The target was an SMI1/KNR4 family protein from Gottfriedia.

Target sequence: MNLSNLNIDIINKGASKKEVCIVEQELDCTLPVVYINLLQHANGFLTDEGVLIYGTQELVERNLTYEVSKYATGYVAIGDDSGGTVFLMLQGKESSQLISIDVGDMNPANGIVLSPDLFEWITEGCPLPE

Starting minibinder sequence: MRVRPLPDGLELDITPEESRRHAAVEDVIADAHRSGEARGRYIVRDERGEEVVLPADGSLYELMRELSRFLRRIARR

Backbone model:
Amino acid sequence: MNLSNLNIDIINKGASKKEVCIVEQELDCTLPVVYINLLQHANGFLTDEGVLIYGTQELVERNLTYEVSKYATGYVAIGDDSGGTVFLMLQGKESSQLISIDVGDMNPANGIVLSPDLFEWITEGCPLPE
Amino acid sequence: MRVRPLPDGLELDITPEESRRHAAVEDVIADAHRSGEARGRYIVRDERGEEVVLPADGSLYELMRELSRFLRRIARR
Repeated sequence: MNLSNLNIDIINKGASKKEVCIVEQELDCTLPVVYINLLQHANGFLTDEGVLIYGTQELVERNLTYEVSKYATGYVAIGDDSGGTVFLMLQGKESSQLISIDVGDMNPANGIVLSPDLFEWITEGCPLPE
Repeated sequence: MRVRPLPDGLELDITPEESRRHAAVEDVIADAHRSGEARGRYIVRDERGEEVVLPADGSLYELMRELSRFLRRIARR
């Protein structure tokens, strides 16, 4: 996982496999492998531009606050832009597509595809639509 | 952030940073909503005296939606 194109404000050490397993159980969610690999490399980070990728320490709480399981069933929130836009991925080991969605409209059908692949999006510096 | 109790809710005086990075305000309101302690309203006010009143009897989703609209609006000034 290459983070060199990011202006990192805060970054955490990688999560253990145990920490990932615990959050999957708490969420009742199968996380995408690409996101698990990111968590094991860096357990959440915040860029200077306000892109927050959730670590295991905030993943469950953020998904509960936005009621993701209720309004975007089958998805998991893996980050936000700090200001009302949430980043969703479809649950499942092979899921890779990243979409953004407004907190006020948590219907994934209205989301914008940020990238076909979370890894590519991160490598490109977490670009957000203008 | 300054948080003050109301008889039926909470009053939050927020900083400019909190209008850009919503999580601190979201967390306070979400915790209060889940506890059931606030039954009337939340008042969120910025440093200039602009405020929004959020009814506490709505769903958490509705609260987050209206909170986000307010915070985005004041952050753009």

Every structure and binding outcome described here was computed rather than measured.

The first variant carried H22R+M64Q+R65K+R72N. Binder His22 had made a backbone hydrogen bond with target Ser82, while Met64 and Arg65 had touched target Thr65 and Gly104, respectively. Binder Arg72 had hydrogen-bonded to target Gly83, Gly84 and Thr85 and formed a salt bridge with Asp102. Relative to the starting sequence, predicted binding deteriorated sharply. No reliable pose emerged. Losing the arginine's reach and charge at position 72 was a plausible cause, though not an isolated one.

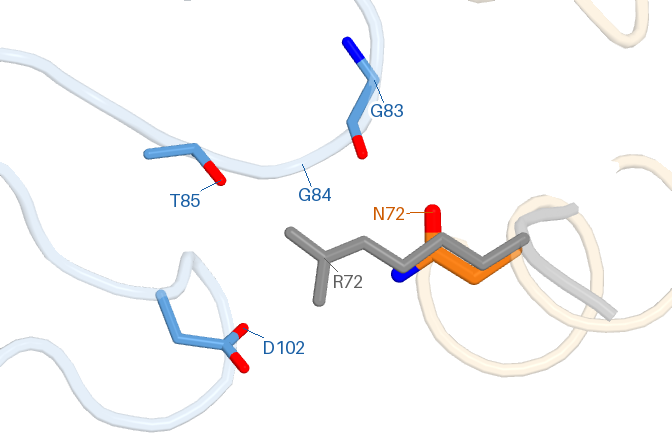
R72N is overlaid on the starting pose, with the old side chain gray, the new one orange and target Gly83, Gly84, Thr85 and Asp102 blue. Dashes in these pictures mark polar contacts in a single prediction; the discussion ignores those that don't recur across predictions.

The next variant was H22F+A23Q+Y42F+Y61P. Binder His22 had lain against target Gly83, Ala23 had grazed target Arg62, and Tyr42 had lacked a steady contact. Binder Tyr61 had touched target Tyr71 and Met106 and hydrogen-bonded to Glu67, Gly104 and Met106. Introducing these substitutions raised predicted affinity, and this variant became the parent sequence, the base for further changes.

Phe22 kept the backbone bond to target Ser82 and covered Ser82 through Gly84. Gln23 reached target Leu52 and Arg62 and hydrogen-bonded to Asp80 and Ser82. Pro61 touched only target Tyr71, and Phe42 stayed out of the interface. Gains along the binder's second helix may have outweighed the lost tyrosine bonds, but no single substitution could be credited.

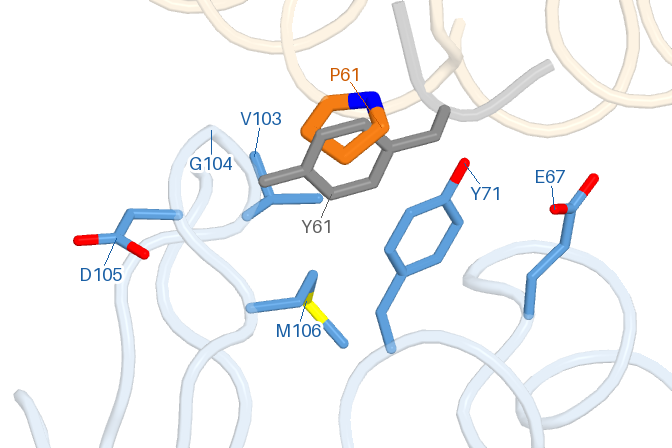
Y61P is shown with target Glu67, Tyr71, Gly104 and Met106.

In S19R+R20E+P61L+M64R, the replaced Pro61 and Met64 had rested on target Tyr71 and Val103, respectively. Binder Arg20 had only brushed target Ser82, and Ser19 had no regular partner. With the binder so modified, its computed affinity fell steeply. The complex could not be modelled with confidence. Placing a charge against hydrophobic target Val103 may have contributed.

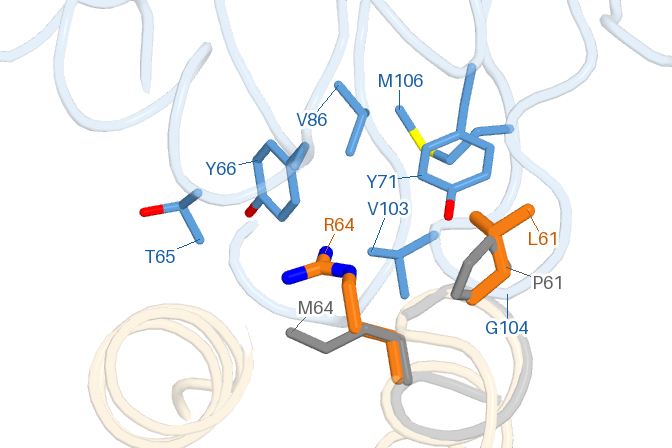
P61L+M64R is overlaid on the parent pose near target Tyr66, Tyr71 and Val103.

M64F alone replaced the third-helix methionine that had touched target Val103. In this binder, the substitution greatly boosted predicted binding, and it entered the parent sequence. Phe64 packed against target Thr65, Tyr66 and Val103, while binder Leu60 gave up its contact with Tyr66. A broad, rigid ring probably filled this largely nonpolar patch better than a flexible methionine.

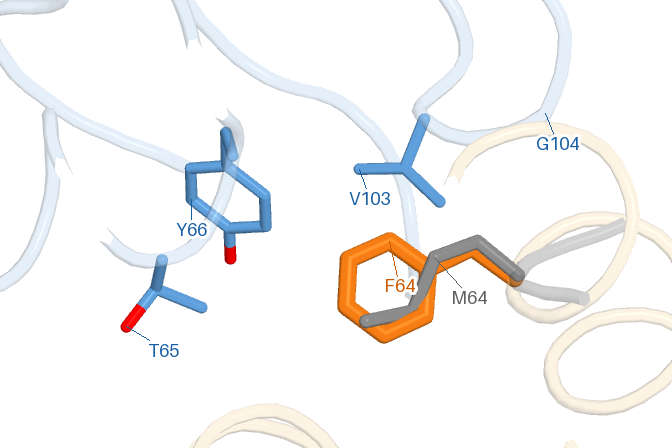
M64F is shown with target Thr65, Tyr66, Val103 and Gly104.

E26D+D27V+R34Y+R65F changed four charged binder residues. Glu26 and Asp27 had formed salt bridges with target Arg62, Arg34 had paired with target Glu67, and Arg65 had touched target Gly104. With these substitutions made, recognition of the target was predicted to deteriorate severely. No dependable pose was found, perhaps because several charge pairs were disturbed together.

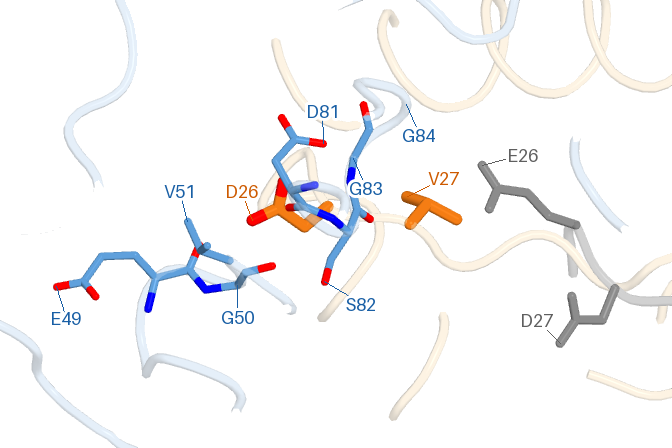
E26D+D27V is overlaid on the parent pose, with target Glu49, Asp81 and Ser82 among the residues drawn.

R34N altered only the binder arginine that had paired with target Glu67, lain against Leu64 and hydrogen-bonded to its backbone. The binder carrying it fell far short of the parent sequence in predicted binding. Its placement was uncertain. Asparagine, short and neutral, probably could not span both partners or replace the salt bridge.

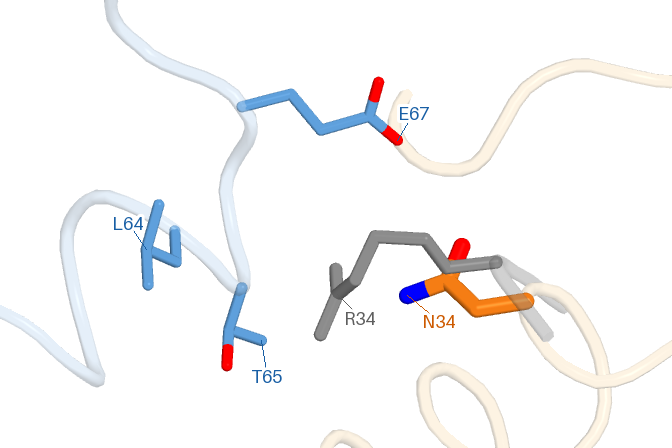
R34N is shown with target Leu64, Thr65 and Glu67.

R21V+L60A shortened two binder side chains. Arg21, in a loop, had paired with target Asp9 and touched Leu46 and Ser82, while Leu60 had leaned on target Glu67. Relative to the parent sequence, modelled binding deteriorated greatly. No convincing complex formed, and either the lost salt bridge or the reduced packing could have been responsible.

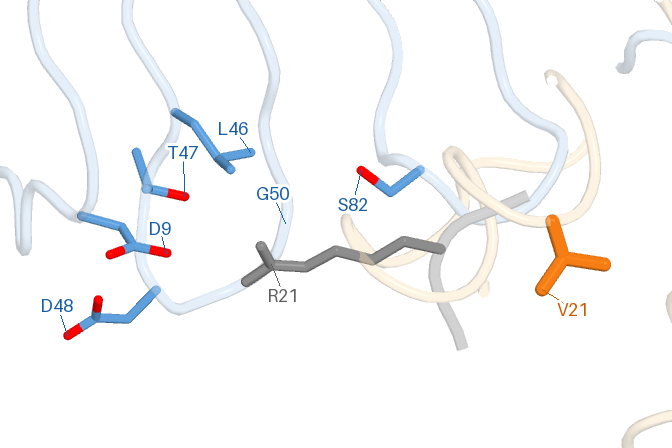
R21V is overlaid on the parent pose near target Asp9, Leu46 and Ser82.

Q23N+E26W lay in the second helix. Binder Gln23 had hydrogen-bonded to target Asp80 and Ser82, and Glu26 had paired with target Arg62 and hydrogen-bonded to Tyr66. Introducing the pair lowered predicted affinity drastically. The pose was unresolved. Asparagine may have been too short to reach its partners, and tryptophan put uncharged bulk where a carboxylate had fitted.

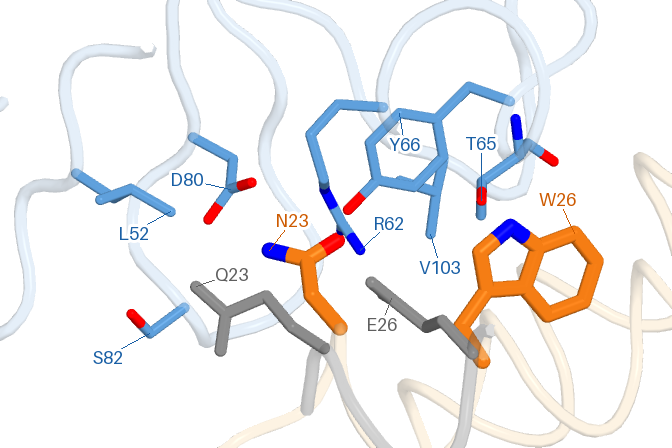
Q23N+E26W is overlaid on the parent pose near target Arg62, Tyr66, Asp80 and Ser82.

S59P replaced a binder loop serine that had just skimmed target Tyr71. After this modification, computed affinity held roughly steady, and the parent sequence was kept. Pro59 made the same marginal contact. Binder Gln23 gained a backbone hydrogen bond to target Arg62, while Arg72 lost its bond to target Gly84. Position 59 seemed too peripheral for the swap to matter much.

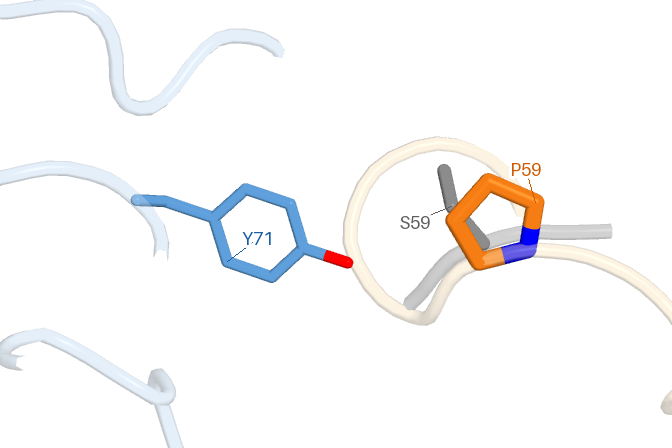
S59P is shown beside target Tyr71.

L60F+F64E+R65K+R72M reworked the third helix. Binder Leu60 had touched target Glu67, Phe64 the patch around target Tyr66, and Arg65 target Gly104, while Arg72 had paired with target Asp102. In this binder, the combination strongly reduced predicted binding. No trustworthy pose remained. A carboxylate on the nonpolar patch and the loss of the salt bridge were both likely liabilities.

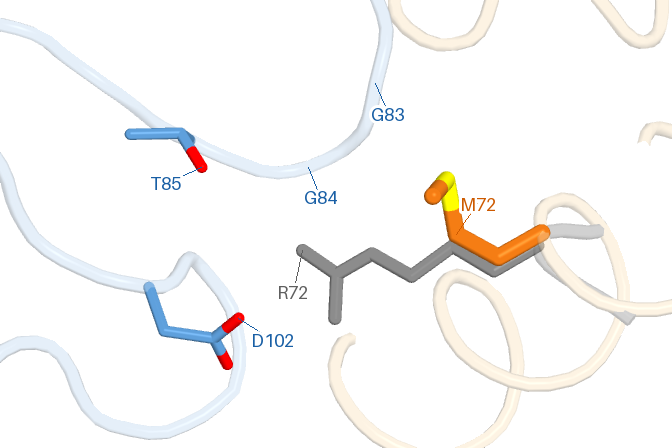
R72M is overlaid on the parent pose near target Gly83, Gly84 and Asp102.

E26D+L60F shortened the binder glutamate that had engaged target Arg62 and Tyr66 and enlarged the leucine beside target Glu67. Once both were made, recognition was expected to deteriorate greatly. The binder could not be placed reliably. Aspartate preserved the charge, so reach may have mattered at position 26, although crowding by Phe60 was equally possible.

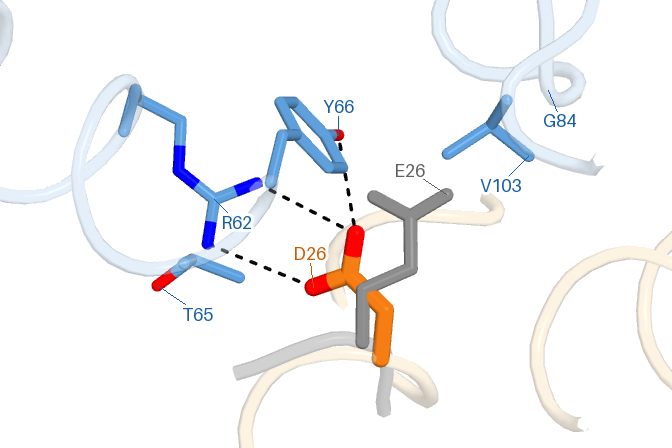
E26D is shown with target Arg62, Thr65 and Tyr66.

P61I+F64H replaced binder Pro61, which had touched target Tyr71 and Gly104, and Phe64, which had covered target Thr65, Tyr66 and Val103. This variant badly underperformed the parent sequence in modelled binding. It had no well-defined pose. Histidine's smaller, more polar ring may have suited the patch poorly, but its effect could not be separated from that of Ile61.

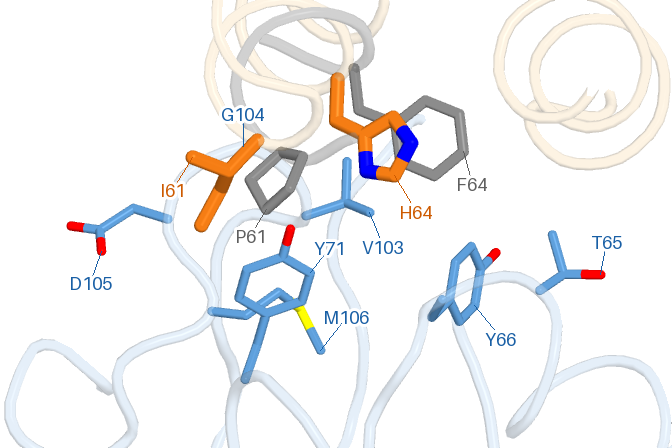
P61I+F64H is shown with target Thr65, Tyr66, Tyr71 and Val103.

In F22Y+R34E, binder Phe22 had lain along target Ser82 through Gly84, and Arg34 had engaged target Leu64 and Glu67. Against the parent sequence, predicted binding deteriorated sharply. New contacts could not be assigned. Glu34 would have faced the like charge of target Glu67, and since R34N had been damaging alone, the result said little about binder Tyr22.

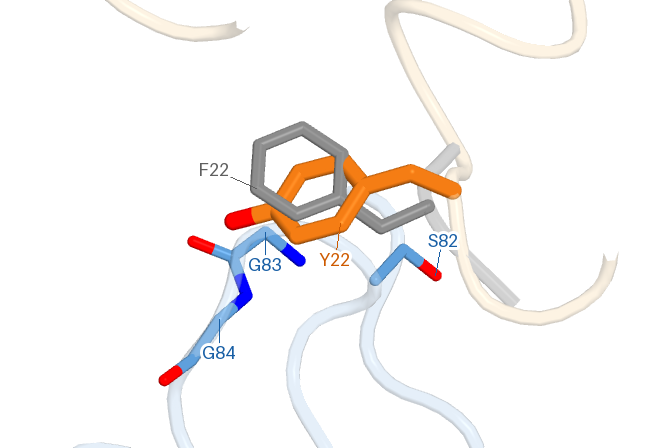
F22Y is overlaid on the parent pose near target Ser82, Gly83 and Gly84.

F22L+E26W exchanged the binder ring on target Ser82 through Gly84 and the carboxylate held by target Arg62 and Tyr66. Introducing them lowered computed affinity by a wide margin. No credible pose resulted. Both variants containing Trp26 had now fared poorly, which suggested a need for the glutamate, though neither isolated it.

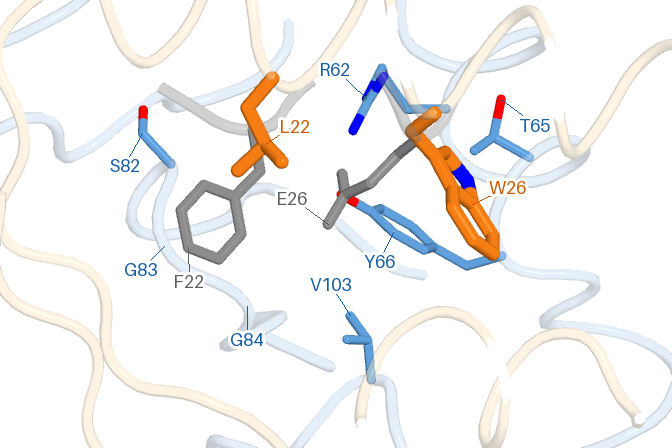
F22L+E26W is overlaid on the parent pose near target Arg62, Tyr66, Ser82 and Gly83.

F64I changed only the binder residue resting on target Thr65, Tyr66 and Val103. With this modification, predicted affinity fell steeply. The binding geometry became uncertain. Hydrophobicity alone was apparently insufficient: isoleucine, branched near the backbone, probably lacked the reach of methionine and the broad face of phenylalanine.

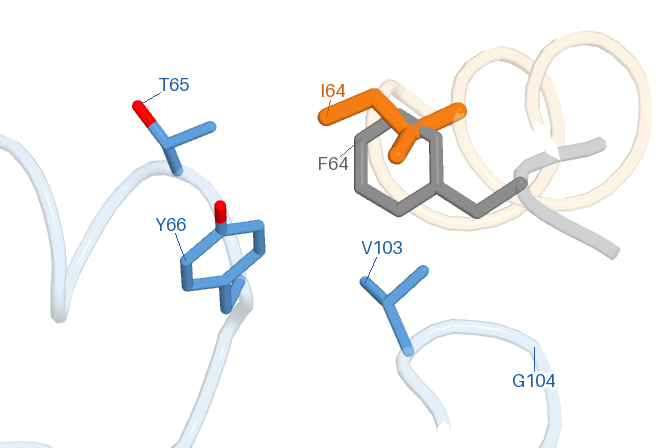
F64I is shown with target Thr65, Tyr66 and Val103.

Q23A+P61L+F64M+R69E came next. Binder Gln23 had bonded to target Asp80 and Ser82, Pro61 had touched target Tyr71 and Gly104, and Phe64 had covered the patch around target Tyr66. Binder Arg69 had no lasting contact. In this binder, the set greatly reduced predicted binding.

The binder adopted a different pose, with Leu61 against target Ile10, Gly44, Phe45, Leu52 and Glu58, and Met64 against target Ile10. Binder Ala23 had no steady partner, and Glu69 grazed target Ser82. Removing Gln23 and Phe64 together may have undermined the original arrangement.

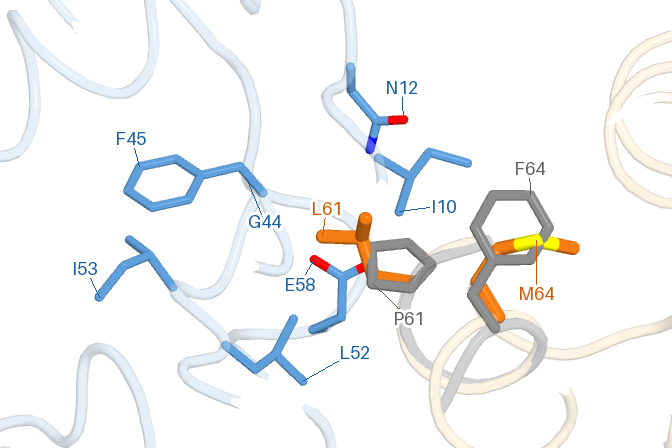
P61L+F64M is shown near target Ile10, Phe45, Leu52 and Glu58, with the parent binder overlaid on the variant's pose.

S19T+D27E made two conservative substitutions. Binder Ser19 had no consistent contact, whereas Asp27 had paired with target Arg62, hydrogen-bonded to Thr65 and sat near the like charge of Glu61. With both made, recognition was predicted to improve, and the variant became the parent sequence.

Thr19 remained out of contact. Glu27 packed against target Glu61 despite their shared charge, and kept neither the salt bridge nor the hydrogen bond. Binder Gln23 gained a backbone bond to target Arg62, but that had also appeared with S59P without benefit. The contacts did not explain the gain.

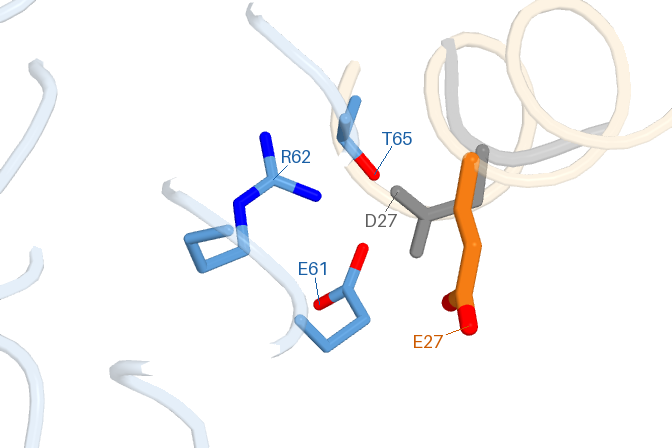
D27E is shown with target Glu61, Arg62 and Thr65.

R65P replaced a binder arginine that had packed against target Gly104 and hydrogen-bonded to its backbone. The resulting binder trailed the parent sequence by far in predicted binding. No firm pose was obtained. Proline could not donate that bond and probably distorted the third helix, unlike Pro61 near the helix's start, where proline is more easily accommodated.

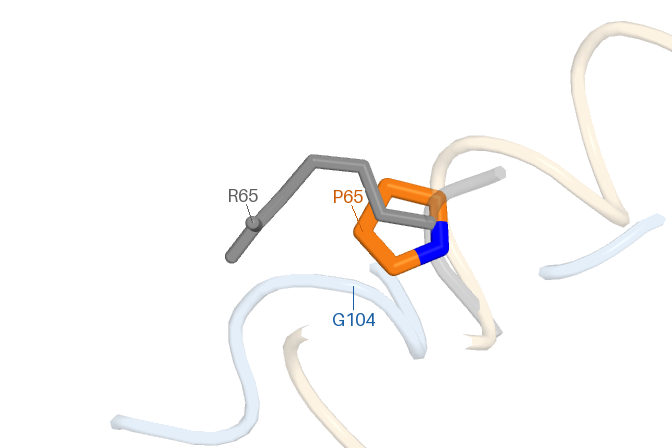
R65P is overlaid on the parent pose beside target Gly104.

Q23A restored the starting alanine where binder Gln23 had touched target Leu52 and Arg62 and hydrogen-bonded to Asp80 and Ser82. Relative to the parent sequence, predicted binding deteriorated. Ala23 kept only the backbone bond to target Arg62, and binder Arg21 lost its links to target Asp9 and Asp48. The glutamine thus appeared to contribute directly, and perhaps also to steady the neighbouring loop.

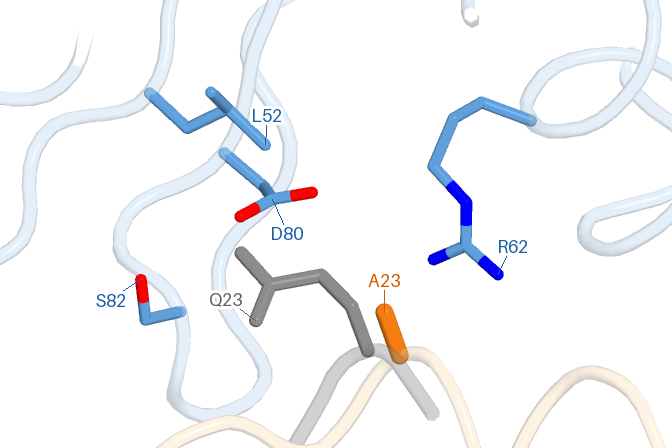
Q23A is shown with target Leu52, Arg62, Asp80 and Ser82.

The best design overall carried S19T+H22F+A23Q+D27E+Y42F+Y61P+M64F. It had a confidently modelled interface and was predicted to bind far better than the starting sequence.

Final sequence: MRVRPLPDGLELDITPEETRRFQAVEEVIADAHRSGEARGRFIVRDERGEEVVLPADGSLPELFRELSRFLRRIARR

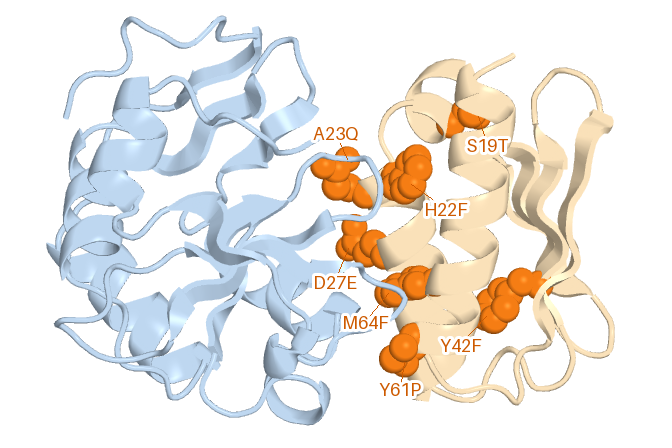
The whole final complex is shown with the target pale blue, the binder pale orange and the side chains that differ from the start as orange spheres.

The predictions favored a binder that engaged this target through its second and third helices. Single substitutions gave the firmest evidence. Binder position 64 did best with phenylalanine over target Thr65, Tyr66 and Val103. Position 34 favored a long, positive arginine reaching target Leu64 and Glu67, and position 23 a glutamine whose amide could bond to target Asp80 and Ser82.

Combined substitutions and modelled contacts gave more tentative support to binder Glu26 against target Arg62 and Tyr66, and to binder Arg21 and Arg72 against target Asp9 and Asp102, respectively. The same held for binder Phe22 over target Ser82 through Gly84, and for binder Leu60 and Pro61 beside target Glu67 and Tyr71. Binder positions 19, 27, 42 and 59 each tolerated at least one change.

The predictions disfavored isoleucine at binder position 64, asparagine at 34, alanine at 23, and proline in place of Arg65, which bonded to target Gly104. Polar or charged residues at 64, and any replacement of binder Arg21, Glu26 or Arg72, appeared only in variants with much poorer predicted binding, though always alongside other substitutions.